Interviewer: The target is a mycothiol-dependent maleylpyruvate isomerase metal-binding domain-containing protein from Agromyces, possibly just one domain of it: MTQHDPARASRIALYRAGADSWRAIDPSFPLWDARCLLAHVEAVGDHFVVLSLVPPLGGVTEVATLSAAEDVVEQIRRAA

The starting design is an 83-residue minibinder: NNLSSKLSEEVVKKLASNIIKFLKEAAEQSPEFYKDIIKALKFSLRADPGLLKSFIKLFKERLKSASGEEAEIIKDVLEEIQQ

Structure prediction before any mutation:
Amino acid sequence: MTQHDPARASRIALYRAGADSWRAIDPSFPLWDARCLLAHVEAVGDHFVVLSLVPPLGGVTEVATLSAAEDVVEQIRRAA
Amino acid sequence: NNLSSKLSEEVVKKLASNIIKFLKEAAEQSPEFYKDIIKALKFSLRADPGLLKSFIKLFKERLKSASGEEAEIIKDVLEEIQQ
């Protein structure tokens, strides 16, 4: 009987993909493993958009700050 | 709720353009990574039919003027996300 079920503890990481874009990854996977891909983050005007790349939270979320985008990505990671 | 109507067409265009850039980078890394990203995009867009429709429309329009690698990427994406 396994009693140890640790919560998902890894923090997401943002890699700069361009001047105004980031790729969000789950660092518990190697960078060459597509399972590491959580989201694409884009700065657009005065806000940020987060495109989810993993189920079940598909689609796009708009947020005011990059910090808020990171929170959305963490929600995506936890839901995955 | 009208999530797709809350995003301006300009925002959706920028996302689509940056997805193409990402896929170009992924193709340089490996064919398997490239294909996996396209599948991930399909899965994400299934959850947001309005966004899916917008991406299909934008990619079809962009394909009309695309050539070379960009055209092949757009064709691959359209083939996958329209299934």

How does it sit?

Designer: All structures and outcomes here are computed predictions, not measurements. The binder's first helix lies across target strands bearing Arg23, Glu42 and Val49. Its second runs from target Ala34 to the loop around Pro55 and Gly59, where binder Ser44 hydrogen-bonds to the backbone.

Interviewer: What happens with glutamate in place of the binder's Asp48?

Designer: Asp48 rests against target Gly59. Predicted binding is essentially unchanged, so the template, our best design so far, stays. Glutamate keeps the charge and the contact, and binder Phe43 picks up target Val54 and Pro56 without evident benefit.

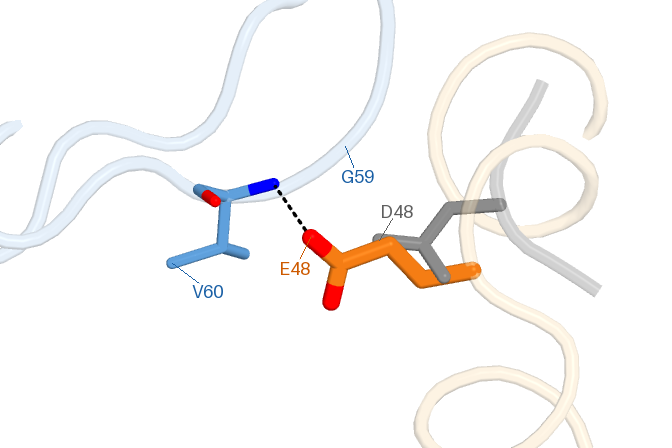
Glutamate in place of Asp48 near target Gly59 and Val60, with the old side chain gray, the new one orange and target residues blue. Throughout, dashed lines are the polar contacts of just the one model drawn; the text follows the consensus of the predictions, so the two can differ.

Interviewer: And tryptophan in place of Leu15?

Designer: Leu15 sits against target Val49. Computed binding goes down, and the swap is dropped. The variant has no reliable placement; perhaps the double ring is too bulky for this strand surface.

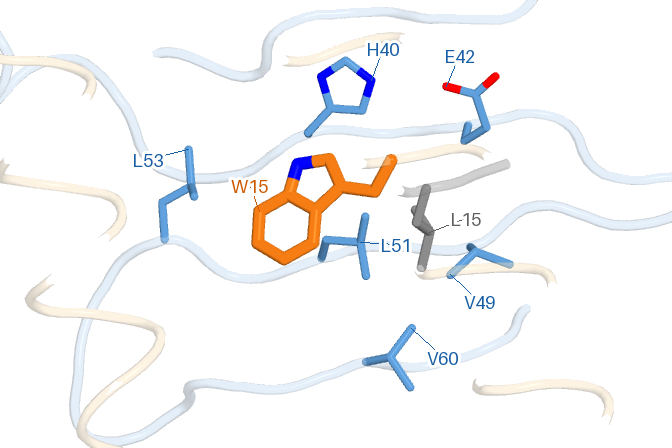
Tryptophan in place of Leu15, with target Glu42, Val49 and Leu51.

Interviewer: What about lysine in place of Gln29, valine in place of Leu41 and asparagine in place of Ser44?

Designer: Gln29 grazes target Leu31 and Trp32, Leu41 grazes target Leu51, and Ser44 bonds to the backbone of target Ser52 and Gly59. Predicted binding is reduced, so the template stands. The pose becomes uncertain. Asparagine may not fit serine's bonding geometry, but the swaps can't be separated.

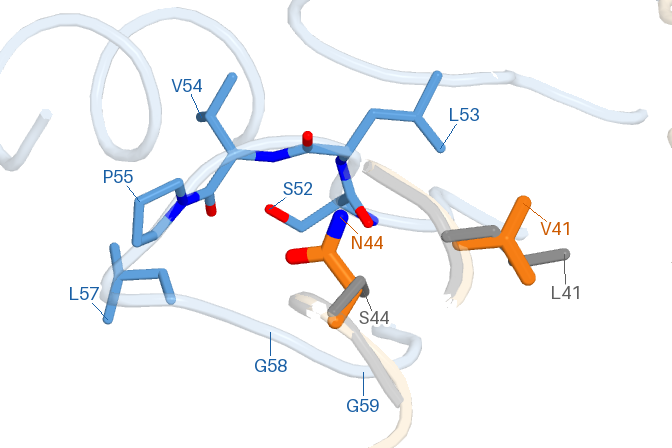
Asparagine in place of Ser44 and valine in place of Leu41, laid onto the earlier pose near target Ser52, Leu53 and Gly59.

Interviewer: Glycine in place of Phe22?

Designer: Phe22 lies against target Arg23 and Leu37. This swap is expected to reduce affinity and isn't kept. No dependable pose emerges, possibly because glycine offers no side chain at all and loosens the helix here.

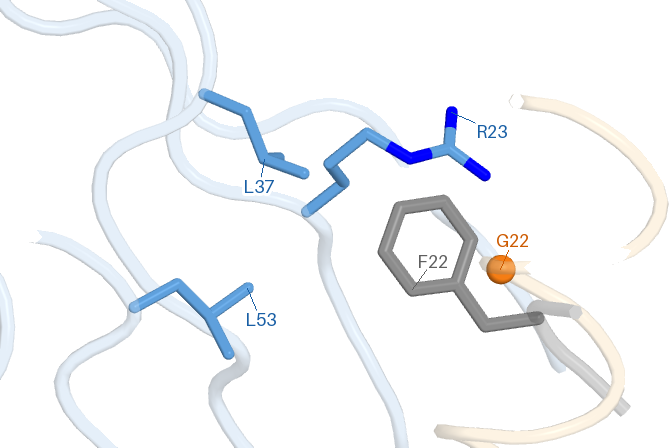
Glycine in place of Phe22, with target Arg23, Leu37 and Leu53.

Interviewer: How does arginine in place of Ala40 fare?

Designer: Ala40 touches target Leu53. The modelled interface improves, making this the template. Arginine keeps that contact and hydrogen-bonds to the backbone of target Ala34, Leu37 and Leu53, while binder Phe43 gains target Pro56, Leu57 and Gly58. A long hydrogen-bond donor probably suits this spot because it reaches carbonyl oxygens that alanine cannot.

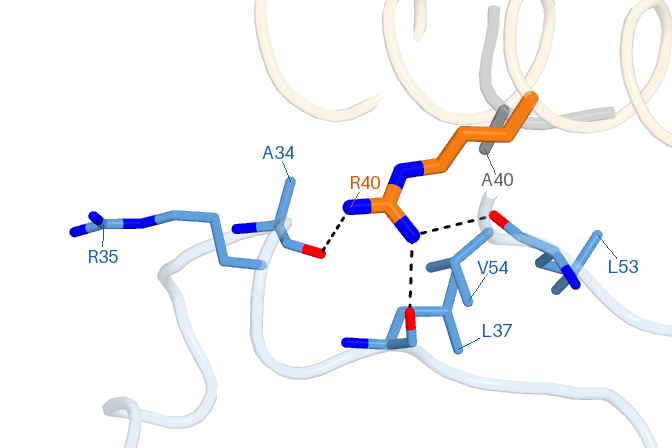
Arginine in place of Ala40, with target Ala34, Leu37 and Leu53.

Interviewer: Now take arginine in place of Lys14, glutamate in place of Lys21 and alanine in place of Phe22.

Designer: Lys14 forms a salt bridge with target Asp20, Lys21 bonds to target Ala17's backbone, and Phe22 meets target Arg23 and Leu37. Computed binding goes up, and all three carry forward. Arg14 keeps the bridge and adds a bond to target Ala43's backbone; Glu21 brushes Arg23 and Ala22 rests on it. Binder Asn18 gains bonds to target Arg23 and His40, though Phe43 loses some loop contact. Credit is shared, but the ring at 22 appears dispensable.

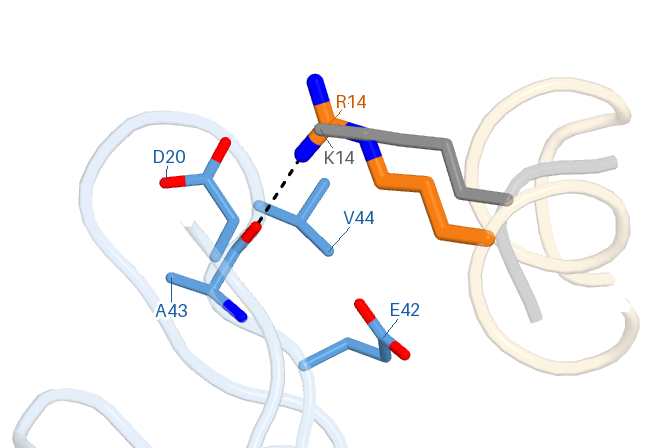
Arginine in place of Lys14, with target Asp20, Glu42 and Ala43.

Interviewer: Lysine in place of Glu25, with glutamate in place of Asp48?

Designer: Glu25 pairs with target Arg23; Asp48 now just skims target Val60. Predicted binding is sharply reduced, and neither is kept. No trustworthy pose remains. Glu48 alone was neutral in an earlier template, so the likelier cause is a positive lysine facing a positive arginine.

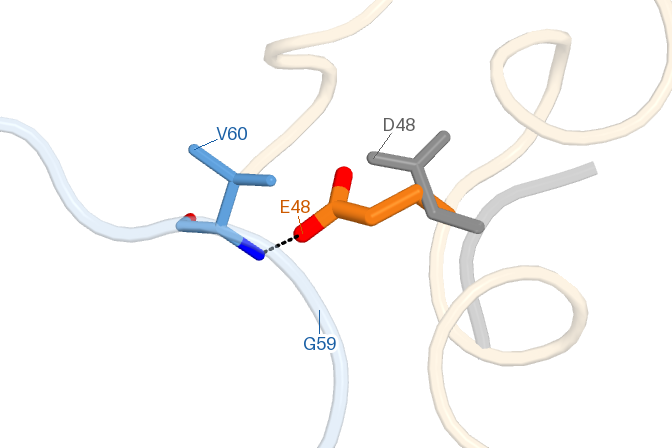
Glutamate in place of Asp48, with target Gly59 and Val60.

Interviewer: Tyrosine in place of Asn18, with lysine in place of Arg46?

Designer: Asn18 bonds to target Arg23, His40, Glu42 and the backbone of Trp22, while Arg46 has no lasting contact. Computed binding goes down steeply, leaving the template as it is. The variant can't be placed with confidence. I suspect tyrosine crowds a tight site, though it isn't tested alone.

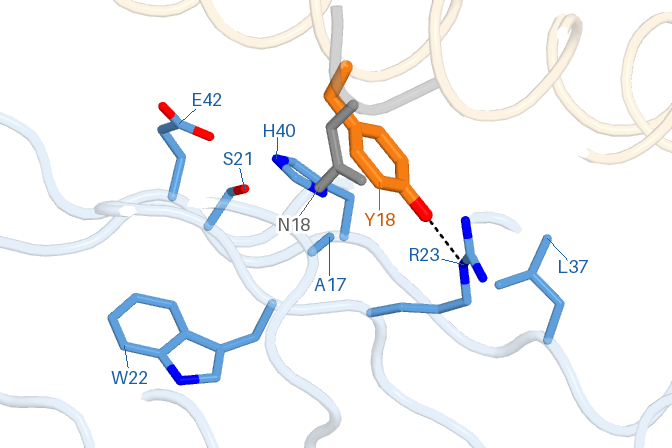
Tyrosine in place of Asn18, with target Trp22, Arg23, His40 and Glu42.

Interviewer: What of valine in place of Ile19, proline in place of Ala22 and lysine in place of Gln29?

Designer: The old residues touch target His40, Arg23 and Trp32, respectively. The modelled interface deteriorates badly, and the set is discarded. Val19 loses its contact, Lys29 hardly reaches Trp32, and binder Asn18 loses its bond to Arg23. Pro22 still touches Arg23, but may distort the middle of the helix.

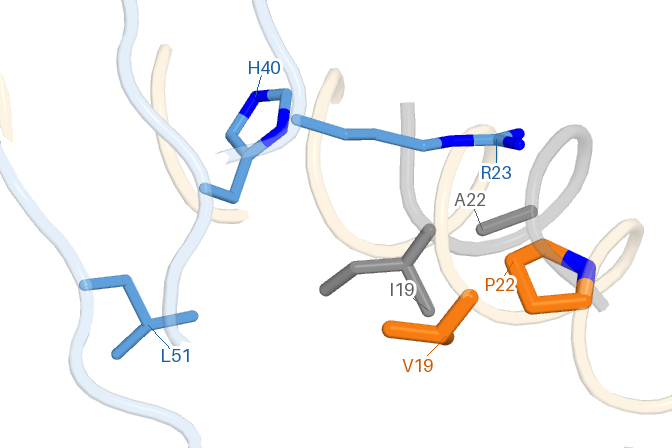
Proline in place of Ala22 and valine in place of Ile19, with target Arg23 and His40.

Interviewer: Asparagine in place of Lys6, methionine in place of Ile19 and leucine in place of Phe33?

Designer: Lys6 makes no regular contact, Ile19 meets target His40, and Phe33 covers target Leu31 through Ala34. The combination is expected to enhance affinity and becomes the template. Asn6 stays clear, Leu33 keeps Trp32 and Ala34, and Met19 reaches target Leu53 as well as His40. Methionine's flexible reach may help, although no swap is isolated and binder Asn18 loses its His40 bond.

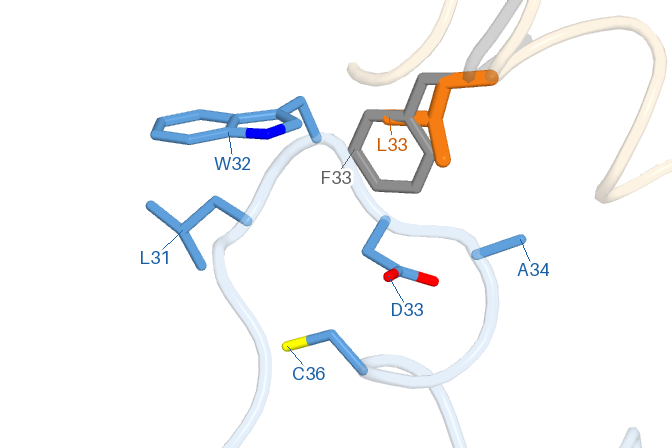
Leucine in place of Phe33, with target Leu31, Trp32, Asp33 and Ala34.

Interviewer: Valine in place of Asn2, histidine in place of Arg14 and phenylalanine in place of Asp36?

Designer: Asn2 skims target Val60 and Thr61, Arg14 bonds to target Asp20 and Ala43, and Asp36 touches target Ala34. Predicted binding is reduced, so none stays. Val2 is out of contact, His14 only brushes target Glu42 and Val44, and Phe36 keeps Ala34. Binder Val11 loses target Val44 and Val49, so a shift of the first helix may be responsible.

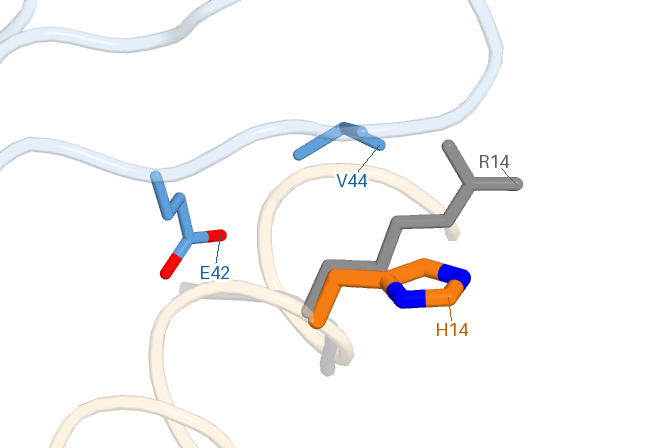
Histidine in place of Arg14 near target Glu42 and Val44, with the old binder laid onto the new pose.

Interviewer: Alanine in place of both Arg40 and Gln82?

Designer: Arg40 touches target Ala34 and Leu53, bonding to the latter's backbone; Gln82 has no stable contact. Computed binding goes down heavily, and the template holds. The pose is no longer reliable. Since arginine helped on its own earlier, its removal is the probable cause.

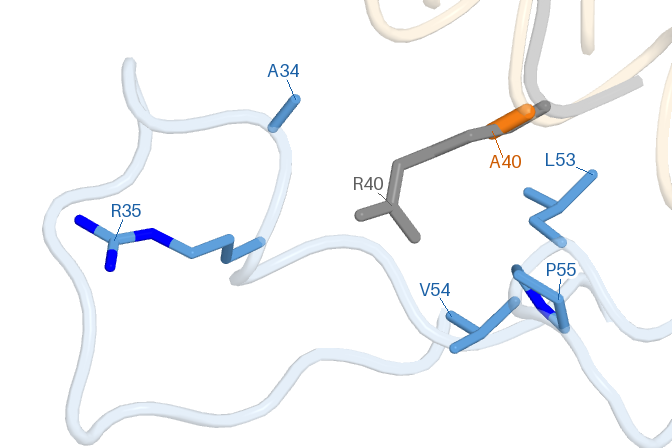
Alanine in place of Arg40, with target Ala34, Arg35 and Leu53.

Interviewer: Isoleucine in place of Met19, phenylalanine in place of Leu33 and alanine in place of Ser44?

Designer: Met19 touches target His40 and Leu53, Leu33 touches target Trp32 and Ala34, and Ser44 bonds to target Ser52 and Gly59. The modelled interface deteriorates greatly; nothing carries forward. Ile19 loses Leu53, Phe33 keeps both partners, and Ala44 trades the hydrogen bonds for contact with Leu53. Serine's hydroxyl probably matters, but the other swaps also undo much of an earlier gain.

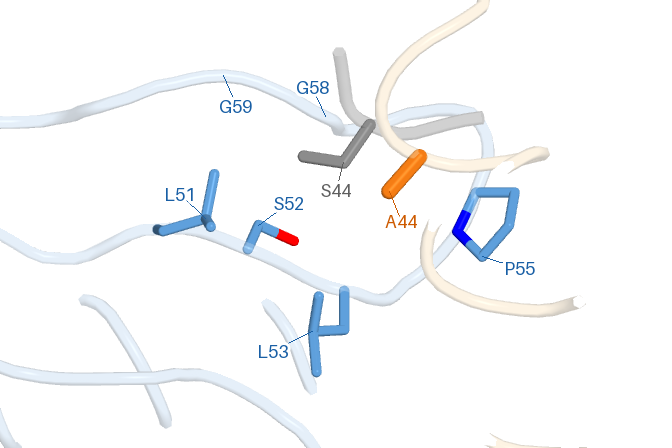
Alanine in place of Ser44, with target Ser52, Leu53 and Gly59.

Interviewer: And asparagine alone in place of Leu41?

Designer: Leu41 leans on target Leu53. Predicted binding is much reduced, so leucine stays. Asn41 still touches Leu53, but binder Met19 no longer does, and a regained bond from binder Asn18 to target His40 doesn't compensate. A polar amide likely disrupts this hydrophobic cluster.

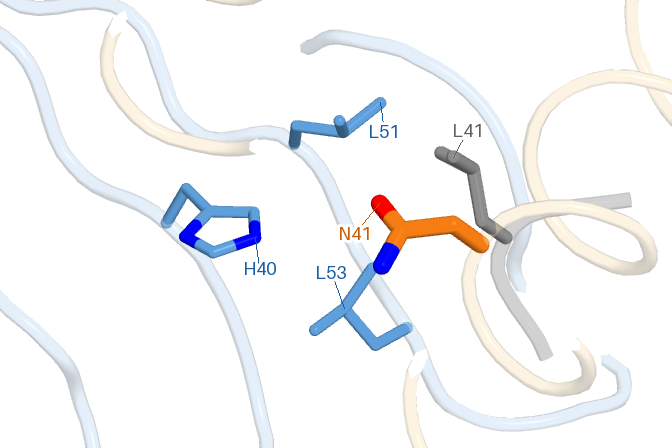
Asparagine in place of Leu41, with target His40, Leu51 and Leu53.

Interviewer: Valine in place of Ile20, with isoleucine in place of Gln29?

Designer: Ile20 has no consistent contact, and Gln29 only grazes target Trp32. Computed binding goes up, giving a new template. Val20 remains off the interface, while Ile29 settles against Trp32, though binder Leu51 loses target Val60. A nonpolar side chain on tryptophan's ring is a plausible explanation, but valine could contribute indirectly.

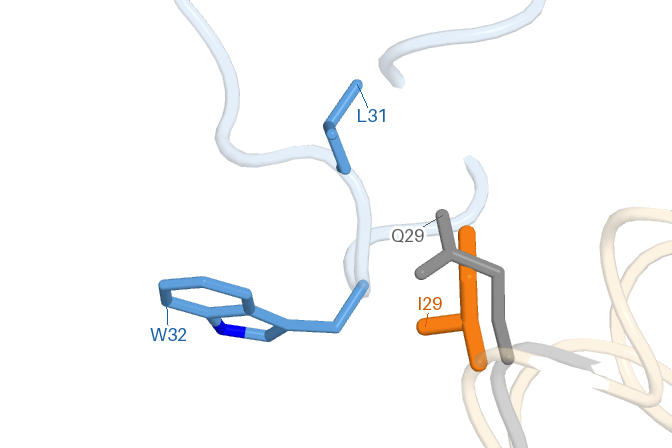
Isoleucine in place of Gln29, with target Leu31 and Trp32.

Interviewer: Leucine in place of Met19, valine in place of Leu33 and glutamate in place of Asp36?

Designer: Met19 spans target His40 and Leu53, Leu33 meets target Trp32 and Ala34, and Asp36 also meets Ala34. These swaps are expected to reduce affinity and are set aside. Val33 and Glu36 keep their partners, but Leu19 misses Leu53, and binder Arg40 loses Ala34 and its bond to Leu53. A weaker hold around Leu53 may explain it.

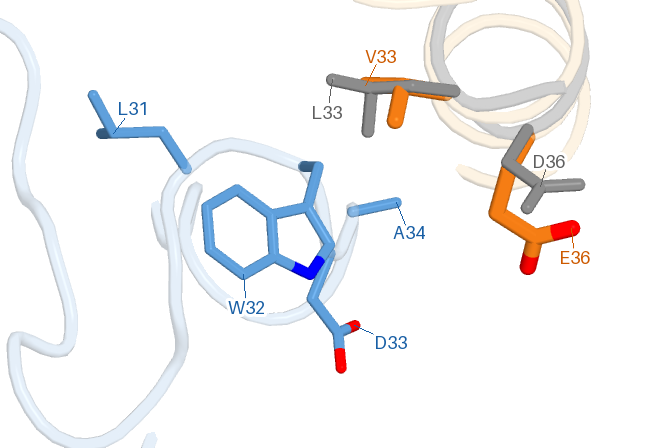
Valine in place of Leu33 and glutamate in place of Asp36, with target Trp32 and Ala34.

Interviewer: Tyrosine in place of Asp36, with histidine in place of Leu41?

Designer: Asp36 touches target Ala34; Leu41 here lightly contacts target Leu51 and Leu53. Computed binding goes down a long way, and both are rejected. Tyr36 keeps Ala34. His41 bonds to target His40 and touches Leu53, but binder Met19 loses both. Histidine may displace methionine, so a new hydrogen bond needn't be a net gain.

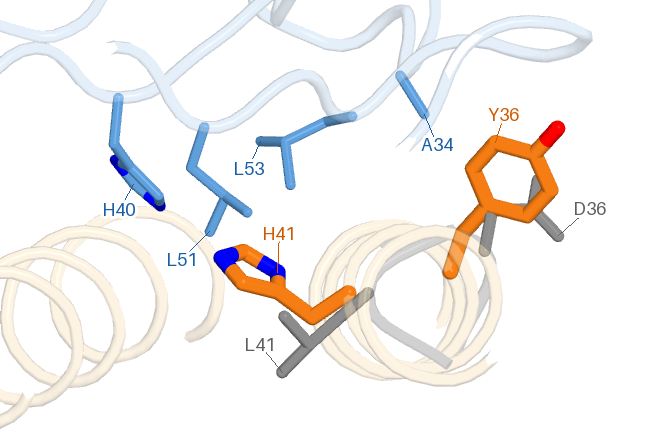
Histidine in place of Leu41 and tyrosine in place of Asp36, with target Ala34, His40 and Leu53.

Interviewer: Isoleucine in place of Lys24?

Designer: Lys24 makes no sustained target contact. Predicted binding is about the same, and the template is retained. Isoleucine doesn't engage either, which may be why little changes, even though binder Glu21 gains a salt bridge to target Arg23.

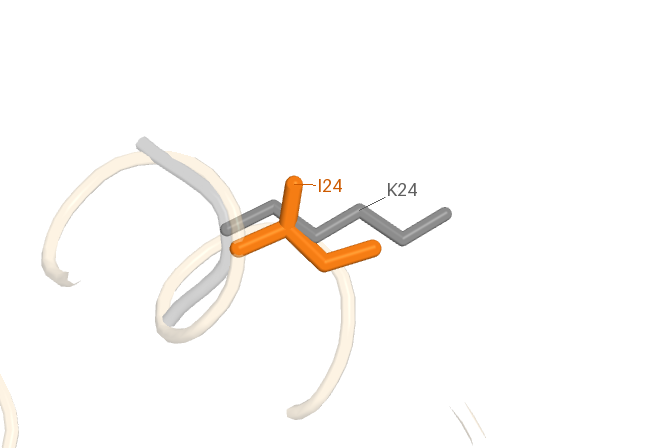
Isoleucine in place of Lys24, with no target residue close enough to draw.

Interviewer: Proline in place of Arg14, with glycine in place of Asn18?

Designer: Arg14 bridges to target Asp20, touches Glu42 and bonds to Ala43's backbone. Asn18 bonds to target Trp22, Arg23 and Glu42 and touches His40. The modelled interface improves, and both are kept. Pro14 rests on Glu42, and Gly18 bonds to Arg23 through its backbone. Binder Leu15, Met19 and Leu51 gain target Val49, Leu51 and Val60, respectively, while Leu7 loses Val49. Smaller residues may let the helix sit closer, but the contacts don't fully explain a gain despite so many lost bonds.

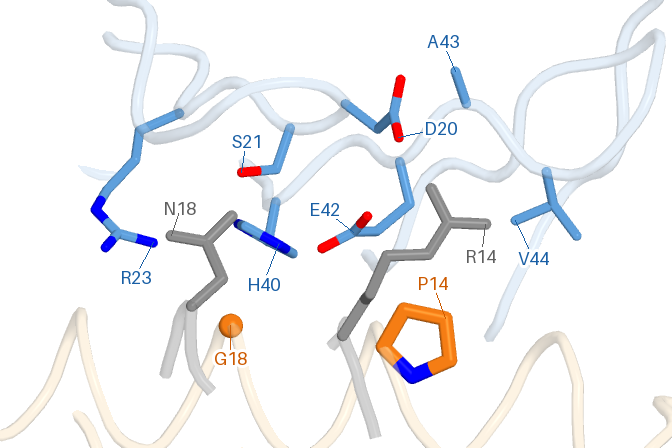
Glycine in place of Asn18 and proline in place of Arg14, with target Asp20, Arg23, His40 and Glu42.

Interviewer: Which design is best overall?

Designer: That last variant, whose predicted binding is greatly improved over the start, with a confidently modelled interface: NNLSSNLSEEVVKPLASGMVEALKEAAEISPELYKDIIKRLKFSLRADPGLLKSFIKLFKERLKSASGEEAEIIKDVLEEIQQ

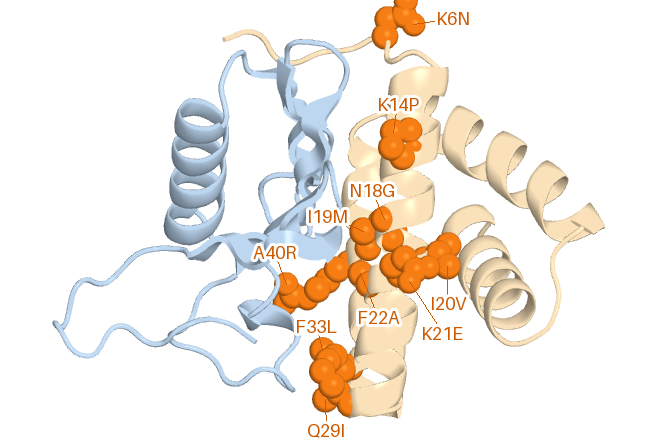
The final complex, with the target pale blue, the binder pale orange and side chains that differ from the start as orange spheres.

Interviewer: So what does this target want?

Designer: The predictions favor hydrophobic cover for the target's Val49, Leu51 and Leu53, supplied by binder Val11, Leu15, Met19 and Leu41. They favor Ile29 and Leu33 against target Trp32, with Phe43 along the target's Pro55 loop. The favored polar anchors are binder Arg40 and Ser44, bonding to target backbone, and Glu25, opposite target Arg23. Compact residues suit binder positions 14, 18 and 22.

They disfavor tryptophan at binder position 15, polar residues at 41 and glycine at 22. With less certainty, since these swaps came in groups, avoid tyrosine at 18, proline at 22, positive charge at 25, and giving up Arg40 or Ser44.